Target, a cupin type-2 domain-containing protein from bacteria: MSDTDVIFRKAGGEFMPTTWGELNWKITGDGTPGAEMTFGTCRINPGERNQLHSHPDCEEILYVVSGDCEHKLGDALYRLEAGDAIRIPRNVRHWARALGTEPLFALIMFSSGARTAVNHEGEGAA
Starting binder, a nanobody numbered sequentially along the chain shown: QVQLQESGGGLVQPGGSLRLSCAASGTSENSYIDGWYRQAPGKERELVASISRFRLTMYAESVEGRFTISRDNVKNTLYLQMNSLKPEDTAMYYCRDSNTDSWGQGTQVTVSS

Here is the predicted structure of the unmutated complex.
């Protein structure tokens, strides 16, 4: 077992810039064979949000590290601040918006190593 | 510069299946073919499916559950398995290499009875 199987450094991962911010995938079933969850970080630029999307194959937890968040979950809107988390059930349409002048920075965790996204709104990464 | 070539399109009945392939020619060490797009007459080009290097996928709502994107990393070849085809899937299908911002010339898929 090598260090890269259990230690995931801040500089590593799959960095995916987006029009609204950035995703960084640290742990996936493909990148780390045997991993049963997907883990990464999400940064959303001030005033921006990601696209409306859902995950048919897993649930998600989003934990706010910093920034102020407006989170759509189904038909509801929630305000989240640093230290808060939201559970996003399978197939529920959702997005997150960064409020105020600071970026939203969050941890995102999925109950599958091979999570899929279904886009319900325009192009872009989820 | 890299050139992308789609194949596997054609005429098929509703409910049928097709498998699209996209391969690179030319030389580029940065080539990574990662997405399928489509454009029907009179419509804007839309993302159909994409796949990350860690095989995380995204699908358009209209194709979820019917289409499957995959790739062969050794051959740098991208695939789209299209099942349960509907007339609404009729379009020119393009592959894209997001690293080089390159597009293929397209392969026509026509679903009609």
């Amino acid at each position: 077992m090598s260090d890269t199987d259990v230690i995931f450094r801040k500089a590593g991962g799959e960095f995916m810039p987006t029009t609204w911010g950035e995703l960084n995938w640290k742990i996936t079933g493909d990148g780390t064979p045997g991993a049963e969850m997907t883990f990464g970080t999400c940064r959303i630029n001030p005033g921006e949000r990601n696209q409306l999307h859902s995950h048919p194959d897993c649930e998600e937890i989003l934990y706010v590290v910093s920034g102020d968040c407006e989170h759509k979950l189904g038909d509801a809107l929630y305000r989240l601040e640093a230290g808060d988390a939201i559970r996003i059930p399978r197939n529920v349409r959702h997005w997150a918006r960064a409020l105020g002048t600071e970026p939203l920075f969050a941890l995102i965790m999925f109950s599958s190593g091979a999570r899929t996204a279904v886009n319900h709104e325009g192009e872009g990464a989820a | 510069q890299v050139q992308l070539q789609e194949s596997g399109g054609g005429l098929v009945q509703p409910g049928g299946s097709l498998r699209l392939s996209c391969a690179a020619s030319g030389t580029s060490e940065n080539s990574y073919i990662d997405g399928w797009y489509r454009q029907a007459p009179g419509k804007e080009r839309e993302l159909v499916a994409s796949i990350s290097r860690f095989r995380l996928t995204m699908y358009a709502e209209s194709v979820e559950g019917r289409f499957t994107i995959s790739r062969d990393n050794v051959k740098n070849t991208l695939y789209l398995q299209m099942n349960s085809l509907k007339p609404e899937d009729t379009a020119m299908y393009y592959c894209r290499d997001s690293n080089t911002d390159s597009w293929g010339q397209g392969t026509q898929v026509t679903v009609s009875s």

Every structure here was modelled, and every change in binding was computed rather than measured.

### Trial 1: M58W

The mutation M58W, in the binder's CDR2, was computed to be strongly unfavorable, so the starting design remained the incumbent. M58 had packed against A117 and N119 of the target, a small side chain beside a polar one. With W58 the model gave no placement it could trust, so the new contacts are unknown. The likely problem is size: tryptophan is much bulkier than methionine and may not fit the same space.

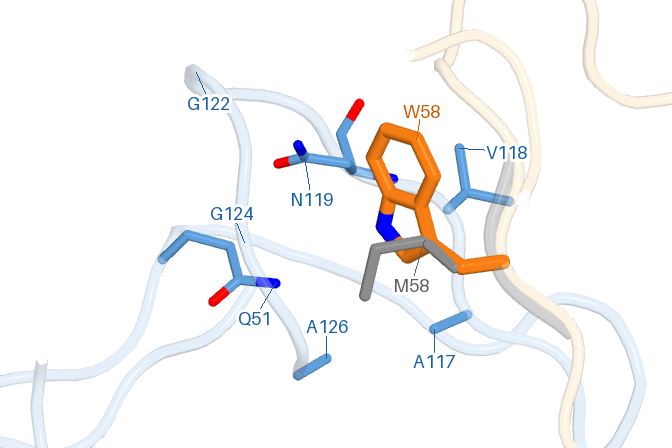
Close-up of M58W laid onto the earlier design's pose, with the old side chain gray, the new one orange and target residues including Q51, A117, V118 and N119 blue. Each close-up shows one of several predicted models, with close polar atoms joined by dashes; some don't hold up in repeat predictions, and the text doesn't count them.

### Trial 2: S52N/Y59G

Together, S52N and Y59G were far inferior by the score, and the incumbent stayed. Both positions lie in CDR2. S52 had hydrogen-bonded to the target's E14, while Y59 had packed on T116 and paired backbone to backbone with A117 and N119. No reliable pose came back for the double mutant. Glycine has no side chain to cover T116, which may have contributed, but the trial cannot divide the loss between the two mutations.

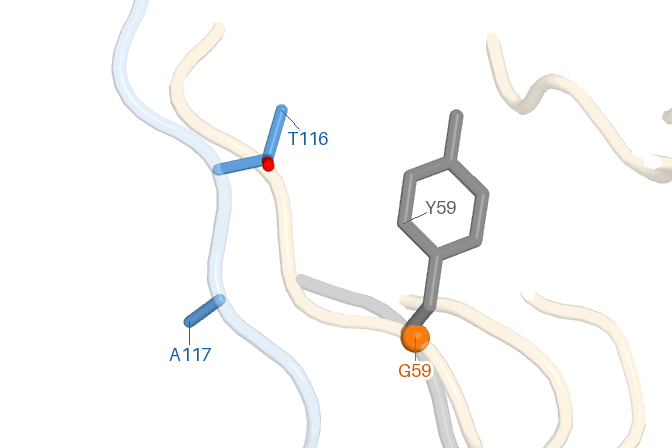
Close-up of Y59G near target residues T116 and A117.

### Trial 3: Y59H

Alone, Y59H was computed to be strongly unfavorable, and the incumbent was kept. The tyrosine it replaced had covered the target's T116 while its backbone bonded to A117 and N119. The histidine variant had no dependable pose, so it cannot be said which of these contacts failed. Histidine is smaller and more polar than tyrosine, and that is a plausible reason for the loss.

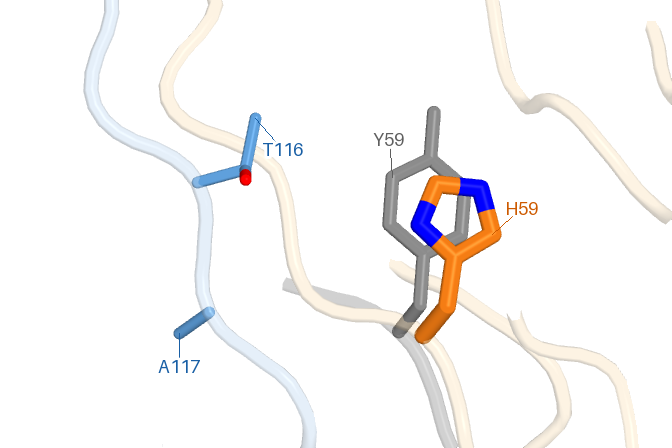
Close-up of Y59H near target residues T116 and A117.

### Trial 4: T57F/Y59E

The pair T57F and Y59E was inferior by a wide margin, leaving the incumbent in place. T57 had made a hydrogen bond to the target's T116 and a backbone pairing with A117; its neighbor Y59 had packed on T116 and paired with A117 and N119. Neither new side chain could be placed with confidence. Phenylalanine cannot replace a side-chain hydrogen bond, and glutamate brings a charge where an aromatic ring had been. Either change could have hurt, and the trial does not separate them.

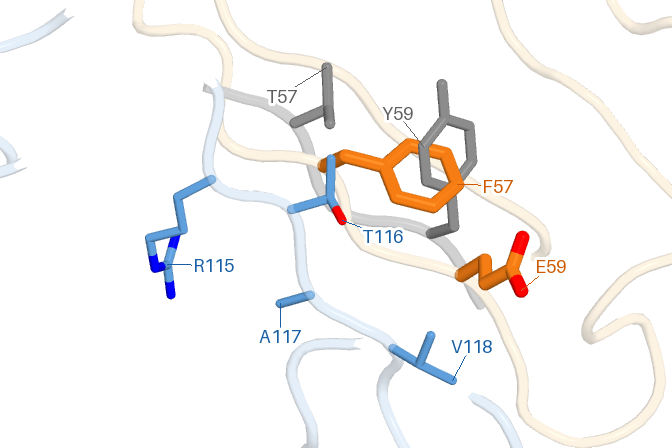
Close-up of T57F and Y59E near target residues R115, T116, A117 and V118.

### Trial 5: Y59S

By the score, Y59S was far inferior to the incumbent, which was retained. The lost tyrosine had packed on the target's T116, with backbone hydrogen bonds to A117 and N119 alongside. Again the model settled on no trustworthy arrangement. Serine is small and polar, so it probably could not supply the bulk that tyrosine had offered.

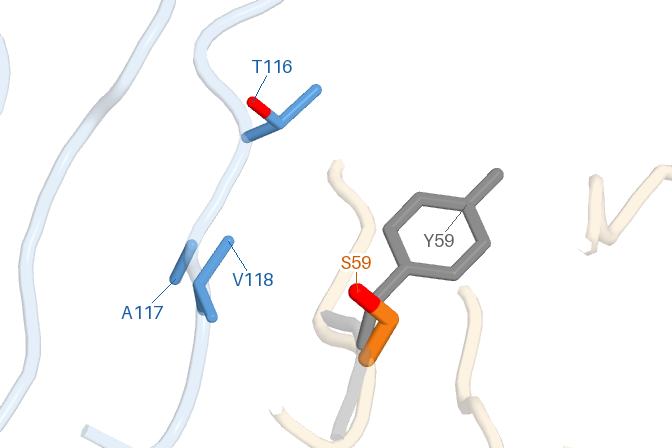
Close-up of Y59S near target residues T116, A117 and V118.

### Trial 6: R53N/R55Y

R53N and R55Y together were computed to be unfavorable, though less severely than a collapse of the pose would suggest, and the incumbent stood. R53 had bonded through its backbone to the target's E14 and packed on it; N53 kept only the packing. R55 had formed a salt bridge with D30, whereas Y55 merely packed there. Elsewhere, S52 lost its hydrogen bond to E14 and F54 its packing on G31. Replacing two positive charges near the acidic E14 and D30 probably cost attraction, but the shares of the two mutations are unknown.

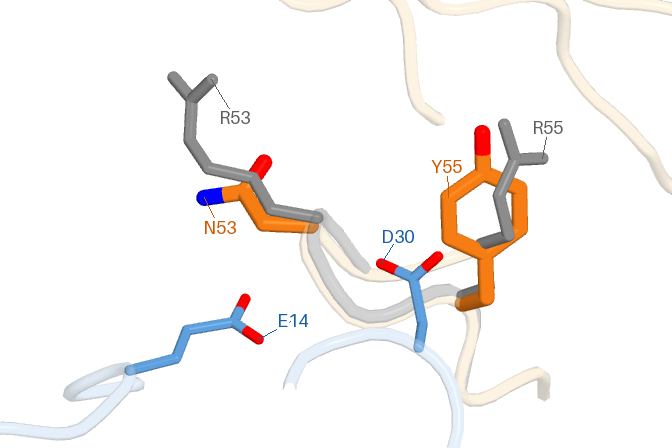
Close-up of R53N and R55Y near target residues E14 and D30.

### Trial 7: S52N/L56R

The combination of S52N and L56R was strongly unfavorable as computed, and it was not carried forward. S52 had hydrogen-bonded to E14 of the target. L56 had packed on W25, T28 and A114, a largely uncharged patch. The double mutant had no pose worth interpreting. A long, charged arginine seems poorly suited to the place of a greasy leucine, although S52N may also have contributed.

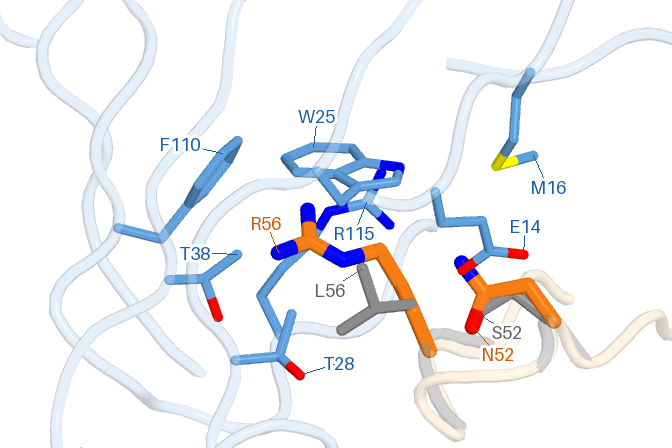
Close-up of S52N and L56R laid onto the earlier design's pose, near target residues including E14, W25, T28 and R115.

### Trial 8: S31T/M58L

S31T and M58L together were neutral, scoring about level with the incumbent, which was kept. S31, in CDR1, had no steady contact with the target, and neither did T31. In CDR2, L58 preserved the packing of M58 on the target's A117 and N119 and added G124. Leucine and methionine are both hydrophobic and similar in size, which may be why the exchange was tolerated here.

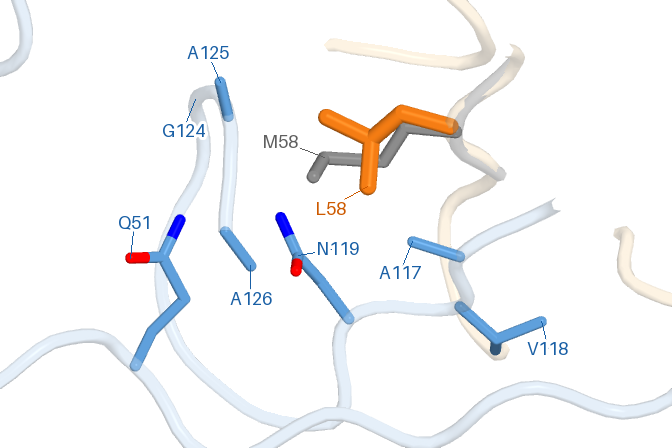
Close-up of M58L near target residues including Q51, A117, N119 and G124.

### Trial 9: F54H

F54H was computed to be favorable and became the new incumbent. F54, in CDR2, had packed on E14, T28 and G31 of the target, with a backbone hydrogen bond to E14. H54 kept that backbone bond and the packing on T28 and G31, gave up the packing on E14, and gained a hydrogen bond to T28. The gain plausibly came from polarity: histidine keeps a ring but can also hydrogen-bond to the threonine, which phenylalanine cannot do through its side chain.

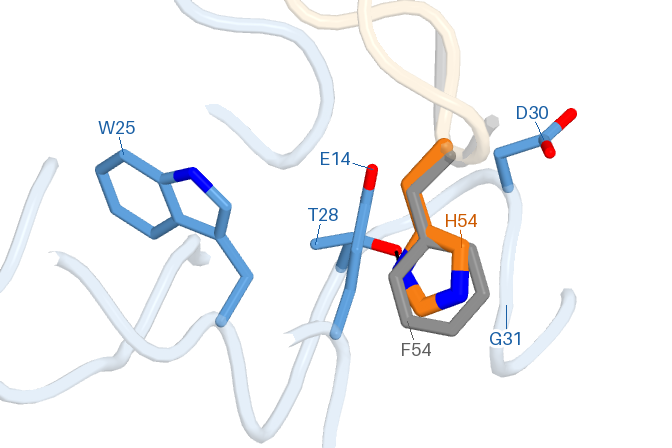
Close-up of F54H near target residues E14, W25, T28, D30 and G31.

### Trial 10: R55G/M58L

Made on the H54 design, R55G with M58L was far inferior by the score, and the incumbent stayed. R55 had held the target's D30 through a salt bridge, and M58 had packed on A117 and N119. The variant yielded no confident placement. Losing the positive charge opposite D30 is a likely contributor, since glycine offers nothing in its place. M58L had been neutral alongside S31T, but its effect here was not isolated.

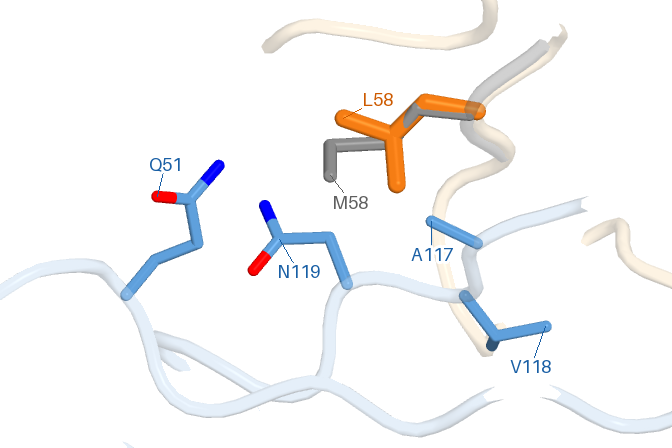
Close-up of M58L laid onto the earlier design's pose, near target residues Q51, A117, V118 and N119.

### Trial 11: S98A

The CDR3 mutation S98A was superior by the score, and the design carrying it became the incumbent. S98 had made no steady contact with the target, and A98 only grazed P17. The larger changes lay elsewhere: Y32 in CDR1 gained a hydrogen bond to E14 and packing on E14 and M16, while Y59 lost its packing on T116. Alanine is less polar than serine, which may suit a place beside proline, but the contacts do not show how this small change led Y32 to engage.

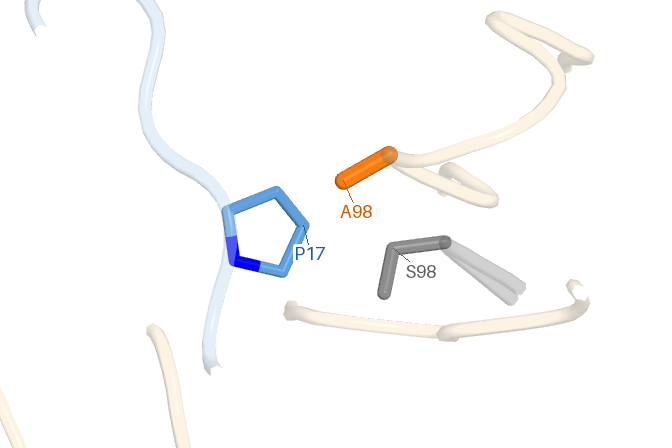
Close-up of S98A near target residue P17.

### Trial 12: H54L/R55G

H54L and R55G were together computed to be strongly unfavorable, so neither was adopted. H54 had hydrogen-bonded to the target's T28 and packed on E14, T28 and G31. L54 packed on E14, W25 and T28, with backbone bonds to E14 and T28. G55 gave up the salt bridge with D30 and hardly met that residue. L56 gained packing on T38 and R115, and T57 a hydrogen bond to T116, but Y32 lost its contacts with E14 and M16. The missing charge at position 55 probably mattered, though H54L changed at the same time.

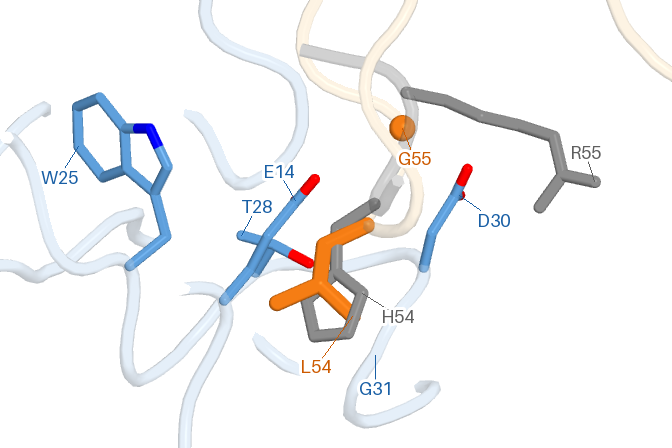
Close-up of H54L and R55G near target residues E14, W25, T28, D30 and G31.

### Trial 13: H54F

Restoring phenylalanine with H54F was far inferior to the incumbent, which was kept. F54 still packed on the target's E14, T28 and G31, but the hydrogen bond to T28 was gone. Y32 also lost its bond to E14 and its packing on E14 and M16. New contacts from L56 to T38, and from T57 and Y59 to T116, did not make up the difference. The result agrees with a useful polar role for histidine beside T28.

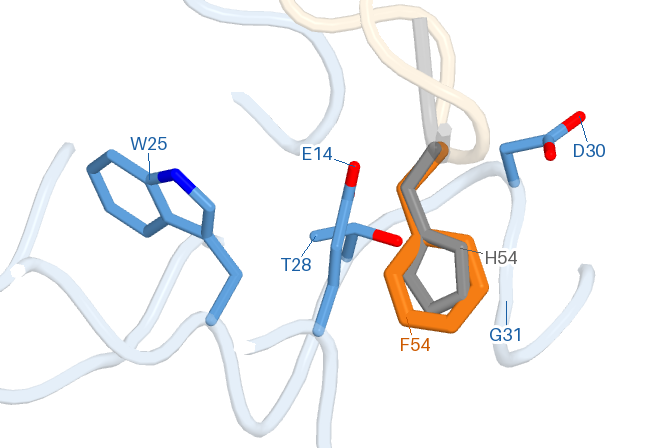
Close-up of H54F near target residues E14, W25, T28, D30 and G31.

### Trial 14: Y59I/N99Q

Y59I and N99Q together were computed to be favorable, and the double mutant became the incumbent. In CDR2, I59 kept the backbone pairing with the target's A117 and N119 that Y59 had made. In CDR3, N99 had only brushed P17, whereas the longer Q99 packed on it. S52 lost its hydrogen bond to E14. Glutamine's extra length plausibly helped it cover P17, but the benefit cannot be assigned to either mutation alone.

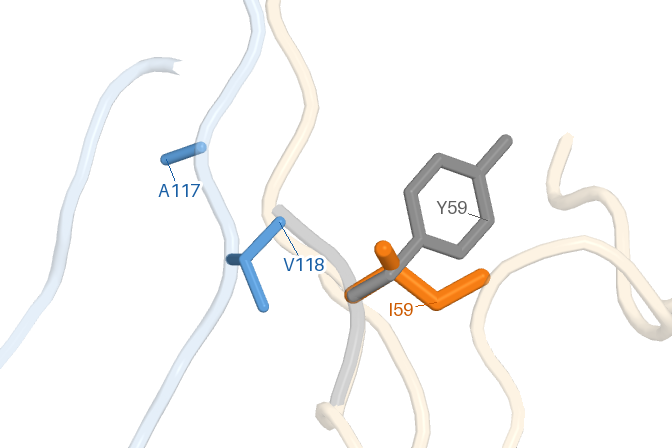
Close-up of Y59I near target residues A117 and V118.

### Trial 15: H54F/M58L

On this newer background, H54F with M58L was far inferior by the score, and the incumbent held. F54 lost the hydrogen bond to the target's T28, while gaining a backbone bond to E14 and packing on G31. L58 kept its contacts with A117 and N119 but lost the one M58 had made with H53. S52 regained a hydrogen bond to E14, and L56 packed on T28. Loss of the polar histidine is a likely factor, with leucine's share unresolved within this trial.

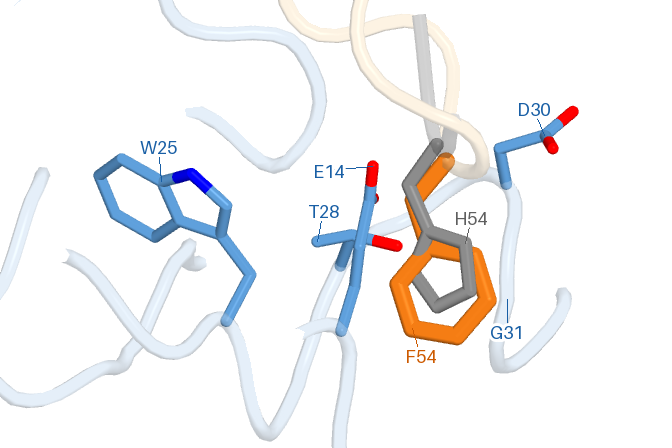
Close-up of H54F near target residues E14, W25, T28, D30 and G31.

### Trial 16: H54F

H54F alone was computed to be unfavorable, a smaller loss than when M58L accompanied it, and the incumbent remained. The hydrogen bond to the target's T28 disappeared again, although F54 packed on E14, T28 and G31. S52 exchanged its packing on M16 for a hydrogen bond to E14, and L56 gained packing on T28. Once more, the missing polar contact with T28 is the likeliest explanation. Comparison with trial 15 suggests that M58L adds harm on this background.

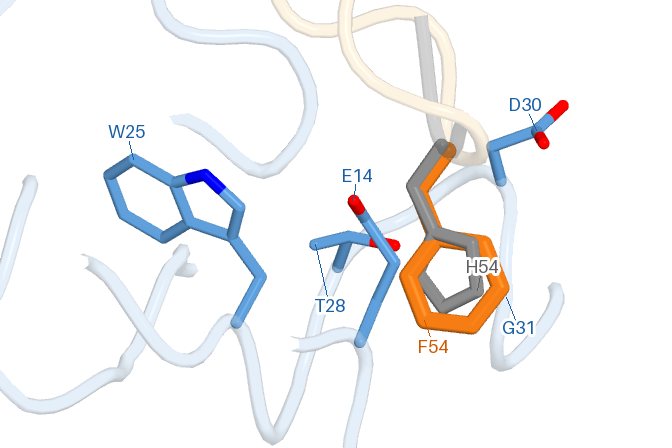
Close-up of H54F near target residues E14, W25, T28, D30 and G31.

### Trial 17: I59S

I59S was strongly unfavorable by computation, and isoleucine was retained. S59 preserved both backbone hydrogen bonds, to A117 and N119 of the target, so their loss cannot explain the result. The only other listed change was at H54, which exchanged packing on E14 for a backbone bond to it. The contacts leave the size of the drop unexplained; a small, polar serine in place of a bulky hydrophobic residue is the plainest suspect.

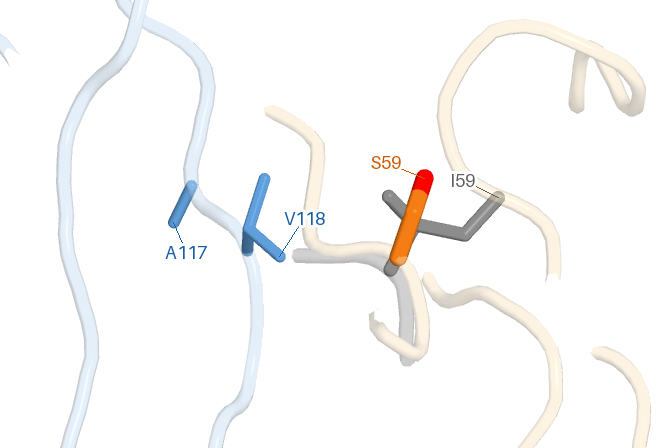
Close-up of I59S near target residues A117 and V118.

### Trial 18: S52F

S52F was far inferior by the score, leaving the incumbent unchanged. S52 had packed only on the target's M16, while F52 reached E14, M16 and W25. R53 gained a salt bridge with E14 and packing on D30, and H54 a backbone bond to D30. Yet Y32 lost its hydrogen bond to E14 and its packing on E14 and M16. The large ring probably crowded out Y32, and the added contacts did not compensate.

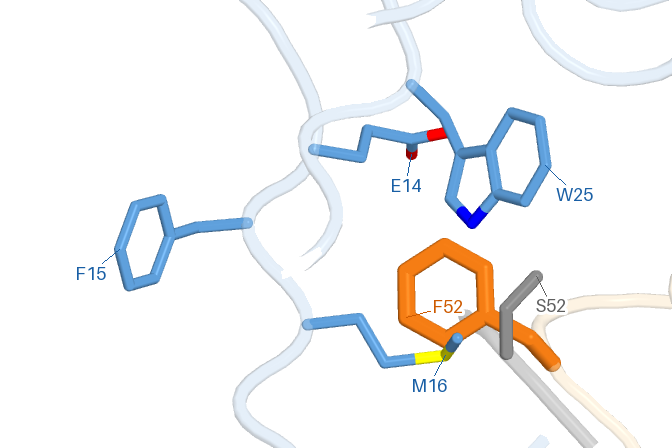
Close-up of S52F near target residues E14, F15, M16 and W25.

### Trial 19: Y32G/R53L

Y32G and R53L together were computed to be unfavorable, and the incumbent was kept. Y32 had hydrogen-bonded to the target's E14 and packed on E14, M16 and P17; G32 made no steady contact. L53 retained the backbone bond to E14 and the packing there. H54 turned toward D30, gaining a hydrogen bond and packing, but lost its bond to T28. Removing the tyrosine side chain likely explains part of the loss, though R53L also removed a positive charge.

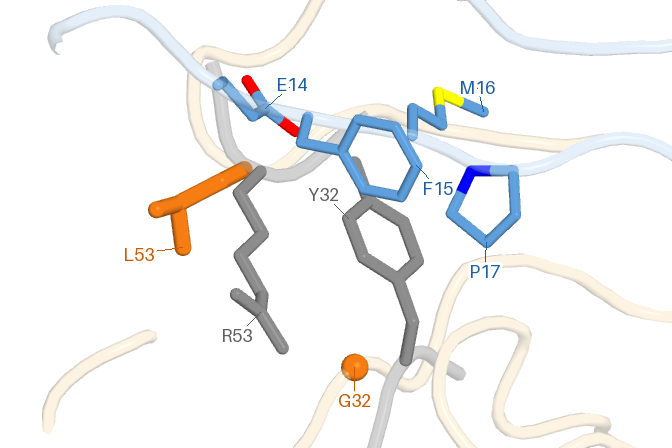
Close-up of Y32G and R53L near target residues E14, F15, M16 and P17.

### What this target wants from a binder

The overall best was the design from trial 14, which carries F54H/S98A/Y59I/N99Q and was computed to be far superior to the start.

Best design: QVQLQESGGGLVQPGGSLRLSCAASGTSENSYIDGWYRQAPGKERELVASISRHRLTMIAESVEGRFTISRDNVKNTLYLQMNSLKPEDTAMYYCRDAQTDSWGQGTQVTVSS

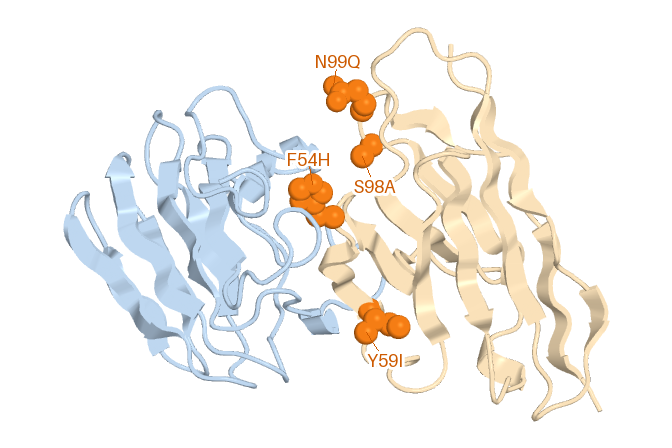
The whole complex, with the target pale blue, the binder pale orange and the side chains that differ from the start shown as orange spheres.

The predictions favor a CDR2 that runs along the target's A117 and N119 through backbone hydrogen bonds from binder positions 57 and 59. At 59 they favor a bulky, largely hydrophobic side chain. Tyrosine served, and isoleucine did well alongside N99Q; serine and histidine failed alone, as did glycine and glutamate in pairs. Backbone pairing is not enough, since I59S kept it and still scored far worse.

At 54, histidine is favored for its hydrogen bond to the target's T28. Phenylalanine was inferior each time it returned, and leucine failed alongside R55G. At 55, arginine suits the acidic D30; every replacement lowered the score, though always in company with another mutation. Arginine at 53, near E14, has similar but weaker support.

Position 52 favors a small serine. Phenylalanine there displaced Y32, and asparagine failed only in combinations. Y32 itself appears valuable for reaching E14, M16 and P17. Leucine at 56 suits the patch around W25 and A114, where arginine fared badly in a pair. Methionine is the safest choice at 58: tryptophan failed, and leucine ranged from neutral to apparently harmful depending on background.

In CDR3, alanine at 98 is favored, and glutamine at 99 may help by covering P17. E61, which engages the target's R93 and H120 in the best model, was never varied, so its importance remains untested. Overall, the predictions advise against oversized rings at 52 and 58, small or charged residues at 59, and the loss of positive charge facing D30.